Side-chain changes in an antibody Fv against an MPN domain-containing protein

A binder at this site has to deal with mixed chemistry. The target, an MPN domain-containing protein from teleost fish, presents a largely helical surface on which leucine, valine and methionine lie among charged and polar side chains. Covering the oily groups releases water, but burying their polar neighbours costs energy unless they find new partners.

Target sequence: MSEVELSCLAYVKMYLHASLFPRSSVNGLLLSSSLEEGSVCVTDCVPLLHSHLPLAMISQLALTQVDVWCSQTQQRIVGYYQANACLSNSSPTPVAFKMAEKIVEHYSNAVLLMIEGRKMSSGYRVPPIVVYEHKDSRWTLKDKHKIMLRQWEETRSIADQLLKSNDHTILVDFDSHLDDITKDWTNQKLNAKIMELASPANGNM

Starting antibody Fv: VH: EVQLVQSGAEVKKPGESLRISCKGSGYTFTKYWISWVRQMPGKGLEWMGRIYPSNSKTNYSPSFQGHVTLSADKSISTAYLQWSSLKASDTAIYYCARLTPSIFPPMDSWGQGTLVTVSS VL: DIQMTQSPSSLSASVGDRVTITCRASQSIFYGLNWYQQKPGKAPKLLIYAADYLQSGVPSRFSGRLSGTDFTLTISSLQPEDFATYYCQQSESRPYTFGQGTKVEIK

Structure prediction before any mutation:
Amino acid sequence: MSEVELSCLAYVKMYLHASLFPRSSVNGLLLSSSLEEGSVCVTDCVPLLHSHLPLAMISQLALTQVDVWCSQTQQRIVGYYQANACLSNSSPTPVAFKMAEKIVEHYSNAVLLMIEGRKMSSGYRVPPIVVYEHKDSRWTLKDKHKIMLRQWEETRSIADQLLKSNDHTILVDFDSHLDDITKDWTNQKLNAKIMELASPANGNM
Amino acid sequence: EVQLVQSGAEVKKPGESLRISCKGSGYTFTKYWISWVRQMPGKGLEWMGRIYPSNSKTNYSPSFQGHVTLSADKSISTAYLQWSSLKASDTAIYYCARLTPSIFPPMDSWGQGTLVTVSS
Amino acid sequence: DIQMTQSPSSLSASVGDRVTITCRASQSIFYGLNWYQQKPGKAPKLLIYAADYLQSGVPSRFSGRLSGTDFTLTISSLQPEDFATYYCQQSESRPYTFGQGTKVEIK
Repeated sequence: MSEVELSCLAYVKMYLHASLFPRSSVNGLLLSSSLEEGSVCVTDCVPLLHSHLPLAMISQLALTQVDVWCSQTQQRIVGYYQANACLSNSSPTPVAFKMAEKIVEHYSNAVLLMIEGRKMSSGYRVPPIVVYEHKDSRWTLKDKHKIMLRQWEETRSIADQLLKSNDHTILVDFDSHLDDITKDWTNQKLNAKIMELASPANGNM
Repeated sequence: EVQLVQSGAEVKKPGESLRISCKGSGYTFTKYWISWVRQMPGKGLEWMGRIYPSNSKTNYSPSFQGHVTLSADKSISTAYLQWSSLKASDTAIYYCARLTPSIFPPMDSWGQGTLVTVSS
Repeated sequence: DIQMTQSPSSLSASVGDRVTITCRASQSIFYGLNWYQQKPGKAPKLLIYAADYLQSGVPSRFSGRLSGTDFTLTISSLQPEDFATYYCQQSESRPYTFGQGTKVEIK
């Protein structure tokens, strides 16, 4: 495994998820629809939890539901992301490793992505993330030069715009879905909005 | 259409080696795990192990670890199941099956099976 | 290893009958259970995945249900082509394991 690409959609949703729950740890799953060999292309993500991340039963239920949805939509779970409540600590926790280990059992190029909470403020030239790869039965940091985000400047602008307009509040994680089953944890409404903003035809908000 | 086509029936003696094949078509071979499943005469199904053709990563059921070897040649979209020394108890039908790219993968496509008969 | 205990081992039924086959896991597997149909001399065919999701192309008379570690496959109205052996199989953790099978025979 040499490169990891992040779509605008995947990055914006992770960023909004962490921003929606700034005093909590959040996590979620990274998806791919490209199925290319040799590299990992993260095309979407599914926000999962913002409370009690170590709860194994809830995590297993969420993983199963996302897994089924991926199989029905020709997508694949290719990784895991987490943002820690403690902004100064971007290291993976035991729950992060446990979830990532489950994914790598079935996809050897699985990625473990940690959001660098201290670096989430605007003005950065690079995405505020680190990625771990599974190599020789261990998770090791991936060189930042191997992490590619499509159209980073536009992506950052879209994320900032959605925060300013409070449109990030339409994001649904699996935690919120368990409280209200009418809420769509696949975020088709938010996805459509992000894709419209990223369109070359420049849809207006 | 997805197809897994296995090599033909084999009749062997104990102690002989054997390699049987499973050729995939109609999909991207390197993006799916291939499992092998044994069915002894009149018995149920037993998962033997799996291989990921892209990097040849393998996992074996403990019951088959050390007794069989899984391999693949991704250039010809073919997976292999191999014994270095057959036993009479290896008499069975052997299926290859494709695992979906899910975390809890079912076997969504199966080969026709290869009958292996081992008798003295 | 997770053991899958399947019952009954065989049953006789008539066309049109409602048939239920059960499978119990020795530990929690959540939704990680699949059902397969195997006709004599043929490879198994996937019917149900993730406990209760119908595989594409499988008739709607087949359904799955779970309650804790107990799983059921139901055929709501048995058809002549449904006489076969049915296997449950867990995909929660390796080694993947099958139930012993249930042979459904014509009465």

All structures and binding effects described here are computed predictions, not measurements. Antibody residues carry the label VH or VL and are numbered sequentially along each chain; residues without either label belong to the target. The starting Fv is the current lead until a mutant surpasses it.

1. The first mutant is VH Ser102→Gly/Phe104→Val, in CDR-H3. The serine hydrogen-bonds to target Asp67, while the phenylalanine lies against Leu63, Thr64, Asp67 and Lys102 and bonds to Asp67 through its backbone. Predicted affinity decreases relative to the current lead. The glycine only grazes the target, and the valine keeps the backbone bond but none of the ring's packing. Elsewhere, VL Glu92 loses its hydrogen bonds and VH Pro105 leaves His106, although VL Tyr49 settles against Val68. Smaller side chains probably leave the site underfilled, but the loss cannot be assigned to either change alone.

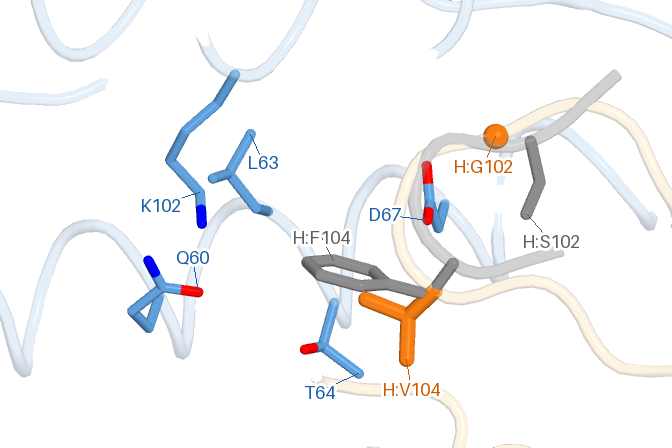
VH Ser102→Gly/Phe104→Val, with old side chains in gray, new ones in orange, and target Gln60, Leu63, Thr64, Asp67 and Lys102 in blue. The close-ups each come from a single predicted structure, whose polar contacts are dashed; the text follows the consensus of the predictions, so the two can differ.

2. VH Lys57→Arg alters a CDR-H2 residue in glancing contact with target Val104 and Ser108. This mutant is expected to bind about as avidly as the current lead, and lysine stays. Arginine brushes the same residues and Glu105 without engaging them firmly. Exchanging one long, positive side chain for another seems to matter little at this edge of the interface.

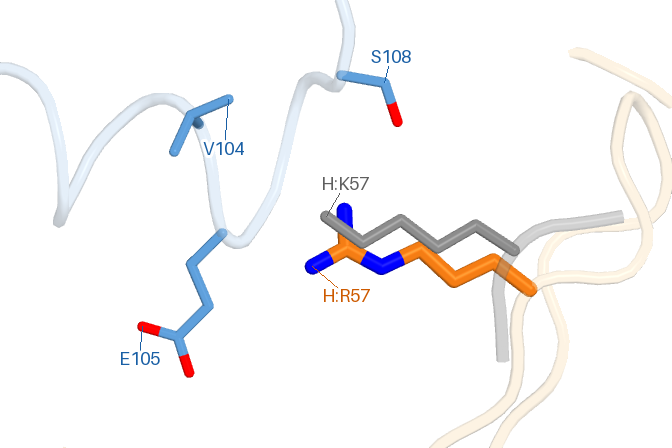
VH Lys57→Arg beside target Val104, Glu105 and Ser108.

3. VL Phe30→Met/Tyr31→Gln replaces adjacent aromatic residues in CDR-L1. The phenylalanine rests on target Met57 and Gln60, and the tyrosine on Leu61 and Thr64. With both changes in place, modelled binding is weaker than for the current lead. The methionine contacts Gln60 and Leu61 but misses Met57, the glutamine keeps only Thr64, and VH Arg50 loses its hydrogen bond to His106. Flexible chains may cover this helical face less well than rigid rings, though the two effects are not separated.

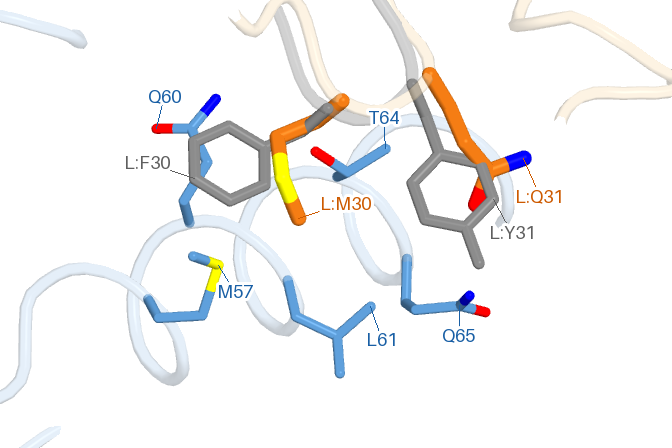
VL Phe30→Met/Tyr31→Gln with target Met57, Gln60, Leu61, Thor64 and Gln65.

4. VH Phe104→Asn puts an amide in place of the CDR-H3 ring that contacts target Leu63, Thor64, Asp67 and Lys102. Predicted binding suffers greatly compared with the current lead. The mutant cannot be placed reliably on the target, so its contacts are unknown. A reasonable inference is that a short, polar side chain cannot replace the broad nonpolar surface of the ring, which also agrees with the valine-containing mutant.

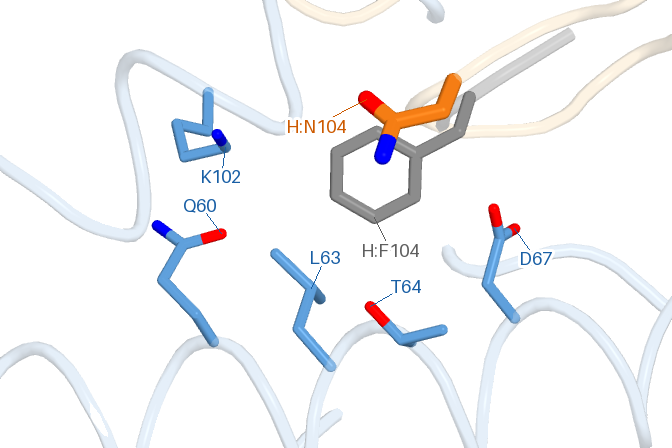
VH Phe104→Asn with target Gln60, Leu63, Thor64, Asp67 and Lys102.

5. VL Phe30→Asn changes only the CDR-L1 residue lying over target Met57 and Gln60. The resulting sequence is predicted to bind much more loosely than the current lead. Asparagine still meets Gln60 but does not reach Met57, and the other contacts are unchanged. Aromatic rings pair well with the polarizable side chain of methionine, so the loss of that pairing is a likely cause.

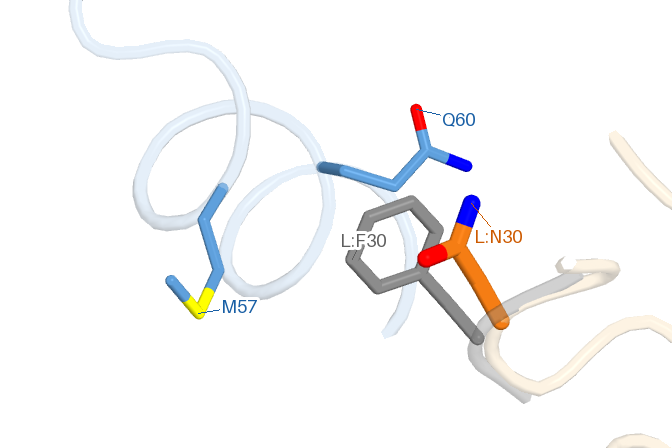
VL Phe30→Asn beside target Met57 and Gln60.

6. VL Phe30→Gln replaces the same ring, on Met57 and Gln60, with an amide one carbon longer than asparagine. Computed affinity falls sharply against the current lead. Glutamine also contacts only Gln60; elsewhere, VL Tyr49 gains contact with Val68 and VH Thr30 loses its hydrogen bond to Glu37. Extra length apparently does not make a polar amide a substitute for the ring.

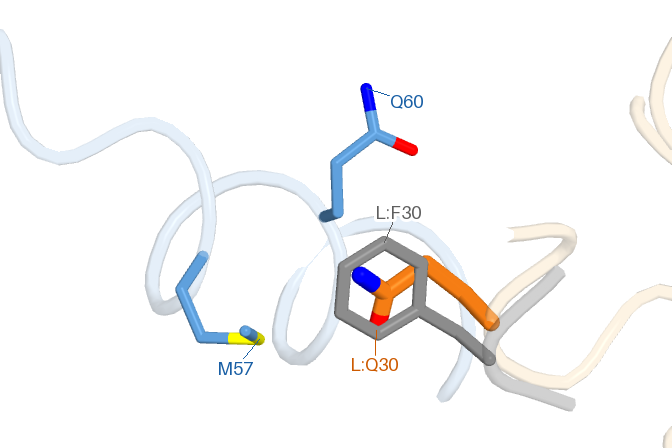
VL Phe30→Gln beside target Met57 and Gln60.

7. VH Thr30→Met/Pro105→Ser alters two loops. In CDR-H1 the threonine touches and hydrogen-bonds to target Glu37, and in CDR-H3 the proline leans on His106. The mutant is expected to bind about as avidly as the current lead, and neither change is kept. Methionine touches Glu37 without the bond, while serine hydrogen-bonds to His106. Among other shifts, VH Arg50 trades its bond to His106 for a salt bridge with Glu105, and VH Ile103 loses contact with Ile77 and Lys102. Gains and losses may cancel, so neither change is shown to be neutral by itself.

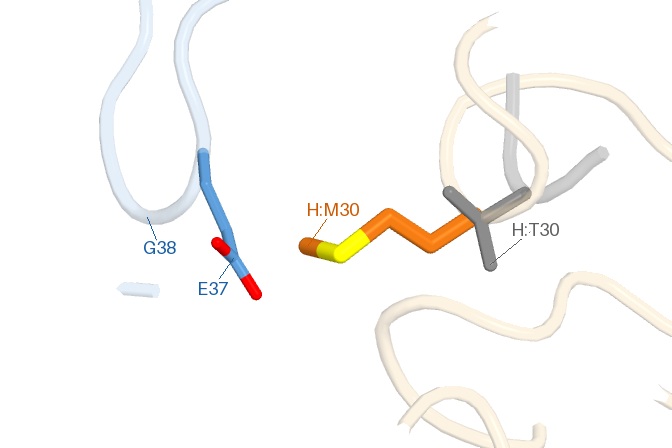
VH Thr30→Met near target Glu37 and Gly38.

8. VL Tyr49→Leu changes a framework residue that only skims target Val68, Ser71 and Gln72. With leucine in place, predicted binding is far weaker than for the current lead. No dependable structure of the complex emerges, and the tyrosine's light contacts do not explain so large an effect. It may help support the neighbouring binding loops, a reminder that a residue can matter beyond what it touches on the target.

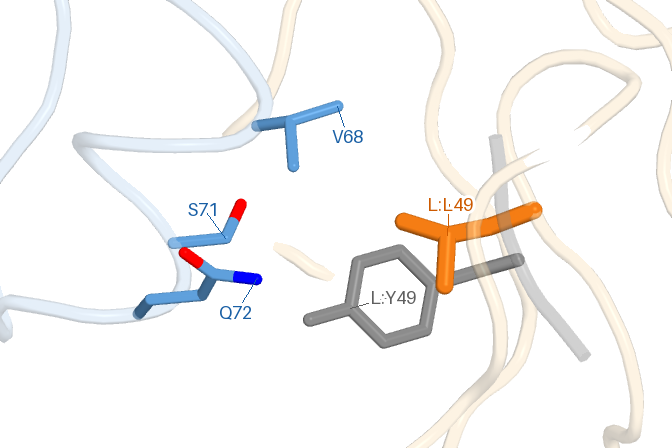
VL Tyr49→Leu with target Val68, Ser71 and Gln72.

9. VH Ile103→Val shortens a CDR-H3 side chain by one carbon. The isoleucine sits among target Leu63, Asp67, Ile77, Lys102, Ile103 and His106, with backbone hydrogen bonds to Asp67 and His106. Modelled binding suffers relative to the current lead. Valine keeps those bonds and most of the packing but no longer reaches the target's Ile103, and hydrogen bonds from VH Thr30 and VH Ser102 disappear. The pocket probably needs the full length of isoleucine to fill it.

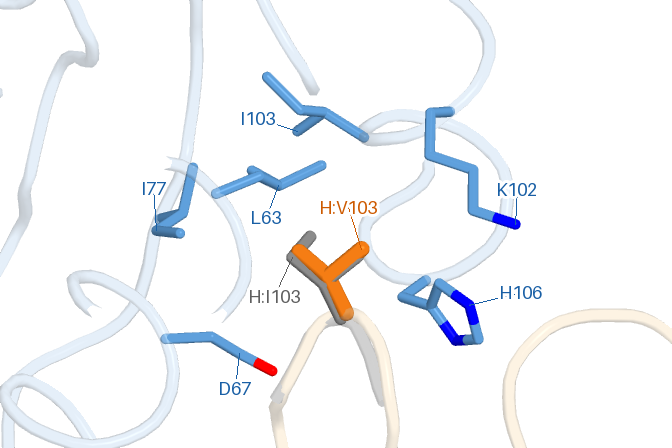
VH Ile103→Val among target Leu63, Asp67, Ile77, Lys102, Ile103 and His106.

10. VL Phe30→Trp brings a larger aromatic group to the position that contacts target Met57 and Gln60. This sequence is predicted to bind more loosely than the current lead. Tryptophan lies against Gln60 and Leu63 and leaves Met57, while VH Thr30, VH Arg50 and VH Phe104 lose interactions with Glu37, His106 and Asp67, respectively. Methionine, asparagine, glutamine and tryptophan all miss target Met57 from this position, suggesting that phenylalanine's shape matters as well as its nonpolar character.

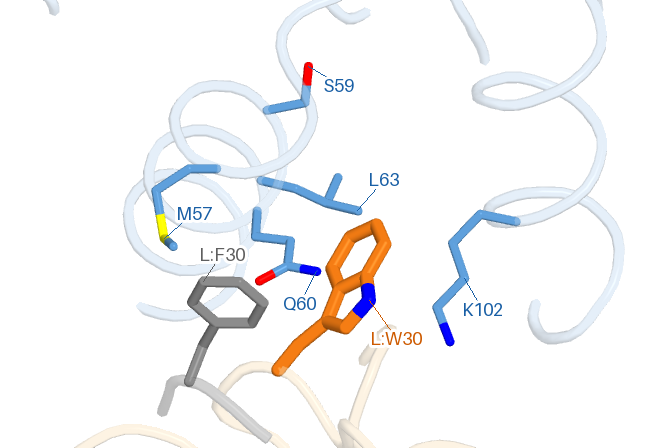
VL Phe30→Trp with target Met57, Ser59, Gln60, Leu63 and Lys102.

11. VH Ile103→His introduces an imidazole ring where isoleucine contacts target Leu63, Asp67, Ile77, Lys102, Ile103 and His106. Predicted affinity decreases greatly with the current lead as reference. The modelled arrangement is too uncertain to show new contacts. A flat, polar ring probably fits poorly among the pocket's aliphatic side chains. Together with the valine result, this points to a narrow tolerance for both size and chemistry.

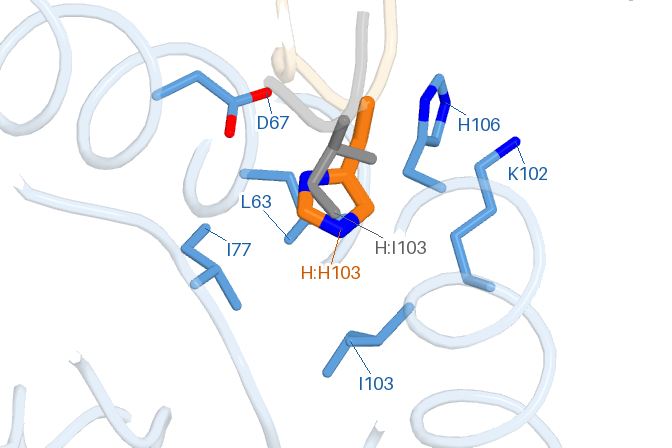
VH Ile103→His with target Leu63, Asp67, Ile77, Lys102, Ile103 and His106.

12. VH Ser102→Met exchanges the CDR-H3 hydroxyl that hydrogen-bonds to target Asp67 for a longer thioether. The mutant is expected to bind far more avidly than the current lead, and it takes over that role. Methionine gives up the hydrogen bond and lies along Asp67, Val68 and Ser71, while VH Phe104 loses its packing against Asp67. Covering more of the helix, including nonpolar Val68, probably outweighs a bond that water can also supply. The earlier glycine removed the same bond but offered no surface in return.

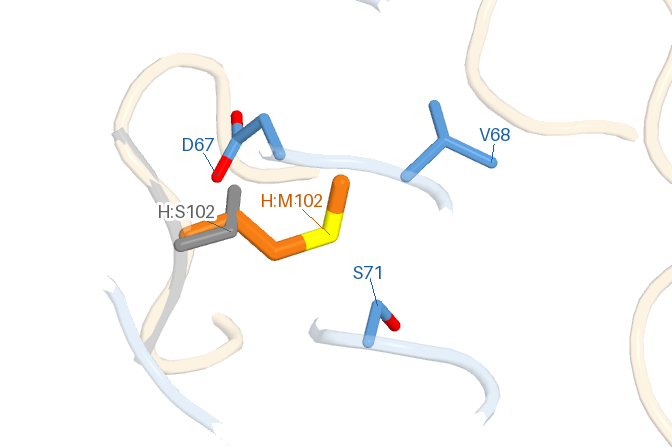
VH Ser102→Met beside target Asp67, Val68 and Ser71.

13. VL Glu92→Phe, made on the lead carrying VH Met102, changes a CDR-L3 residue that hydrogen-bonds to target Gln60. Predicted binding improves, and this mutant becomes the current lead. The bond to Gln60 is gone, and the new residue's backbone bonds to Lys102. VH Phe104 regains its packing against Asp67, while VL Tyr31 loses Thr64. These contacts do not readily explain the gain, since glutamate makes the same backbone bond in the starting Fv. Removing a charge may lower the cost of shedding water here.

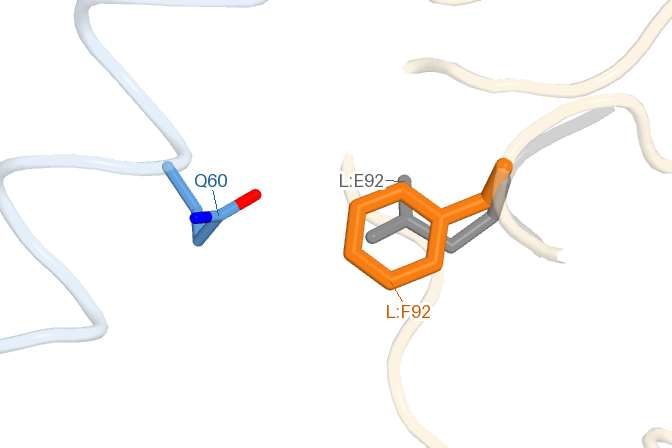
VL Glu92→Phe beside target Gln60.

14. VH Lys57→Arg returns, now alongside VH Met102 and VL Phe92, where the lysine lightly brushes target Val104, Glu105 and Ser108. With arginine in place, computed binding is about the same as for the current lead, so lysine again stays. Arginine now hydrogen-bonds to Ser108 and the backbone of Val104 and rests against Glu105. Such peripheral bonds may only repay the cost of displacing water and holding a flexible side chain still.

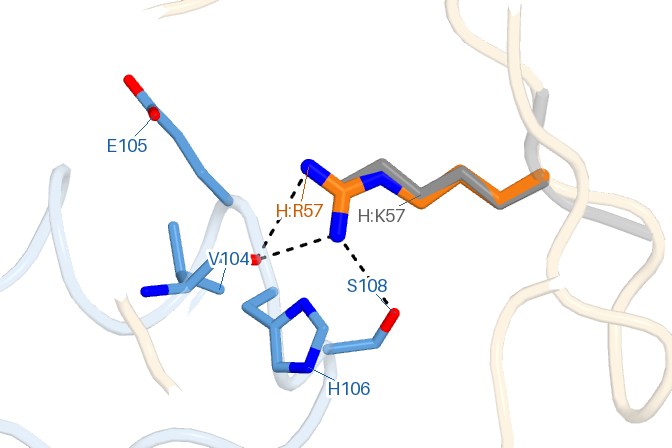
VH Lys57→Arg with target Val104, Glu105, His106 and Ser108.

15. VL Tyr31→Ile/Arg94→Leu alters CDR-L1 and CDR-L3. In the current lead, the tyrosine contacts target Leu61 and the arginine forms a salt bridge with Glu105. The sequence containing both changes is predicted to bind more tightly than that lead, and both are kept. Isoleucine sits against Thor64 instead of Leu61, and leucine lies against Glu105 with no charge pairing. Compact nonpolar packing may be worth more here than a salt bridge competing with water, but neither change can be credited alone.

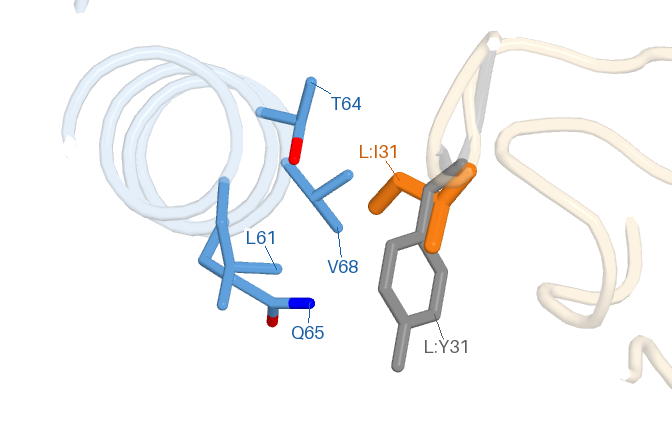
VL Tyr31→Ile with target Leu61, Thr64, Gln65 and Val68.

The best design overall combines VH Ser102→Met with VL Tyr31→Ile/Glu92→Phe/Arg94→Leu. It is predicted to bind far more strongly than the starting Fv, and its interface is modelled with confidence.

Final sequence: VH: EVQLVQSGAEVKKPGESLRISCKGSGYTFTKYWISWVRQMPGKGLEWMGRIYPSNSKTNYSPSFQGHVTLSADKSISTAYLQWSSLKASDTAIYYCARLTPMIFPPMDSWGQGTLVTVSS VL: DIQMTQSPSSLSASVGDRVTITCRASQSIFIGLNWYQQKPGKAPKLLIYAADYLQSGVPSRFSGRLSGTDFTLTISSLQPEDFATYYCQQSFSLPYTFGQGTKVEIK

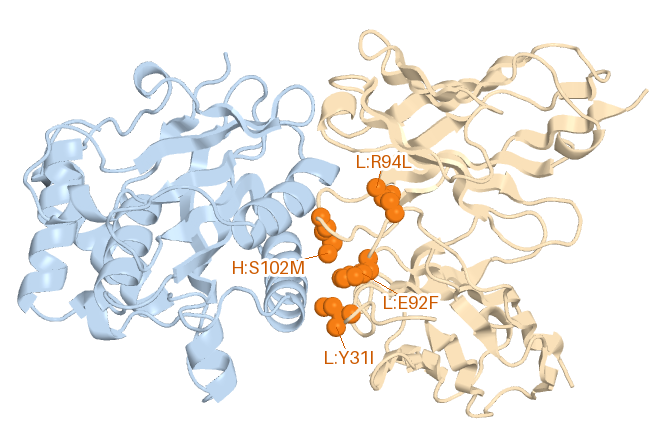
The whole final complex, with the target in pale blue, the Fv in pale orange, and side chains that differ from the start as orange spheres.

For this target, the predictions favor an interface built around a nonpolar stretch of CDR-H3. VH position 102 does best with a long methionine lying along Asp67, Val68 and Ser71. VH position 103 calls for isoleucine, reaching target Ile77 and Ile103, and VH position 104 for a phenylalanine ring over Leu63, Thr64 and Lys102. The loop's backbone supplies polar partners for Asp67 and His106.

In VL, the predictions favor phenylalanine at position 30, against target Met57, and the framework tyrosine at position 49. They also prefer phenylalanine to glutamate at VL position 92, where the ring contacts Gln60 and Thr64 in the final model. VL Ile31 and VL Leu94 are supported as a pair, while lysine and arginine serve about equally at VH position 57.

The changes to avoid, by these predictions, are small or polar replacements for VH Ile103, VH Phe104 and VL Phe30, the bulkier tryptophan at VL position 30, and leucine at VL position 49. Side-chain hydrogen bonds are a poor guide by themselves: adding them at the edge leaves predicted affinity unchanged, whereas each accepted mutant gives up a polar interaction and brings in a nonpolar side chain.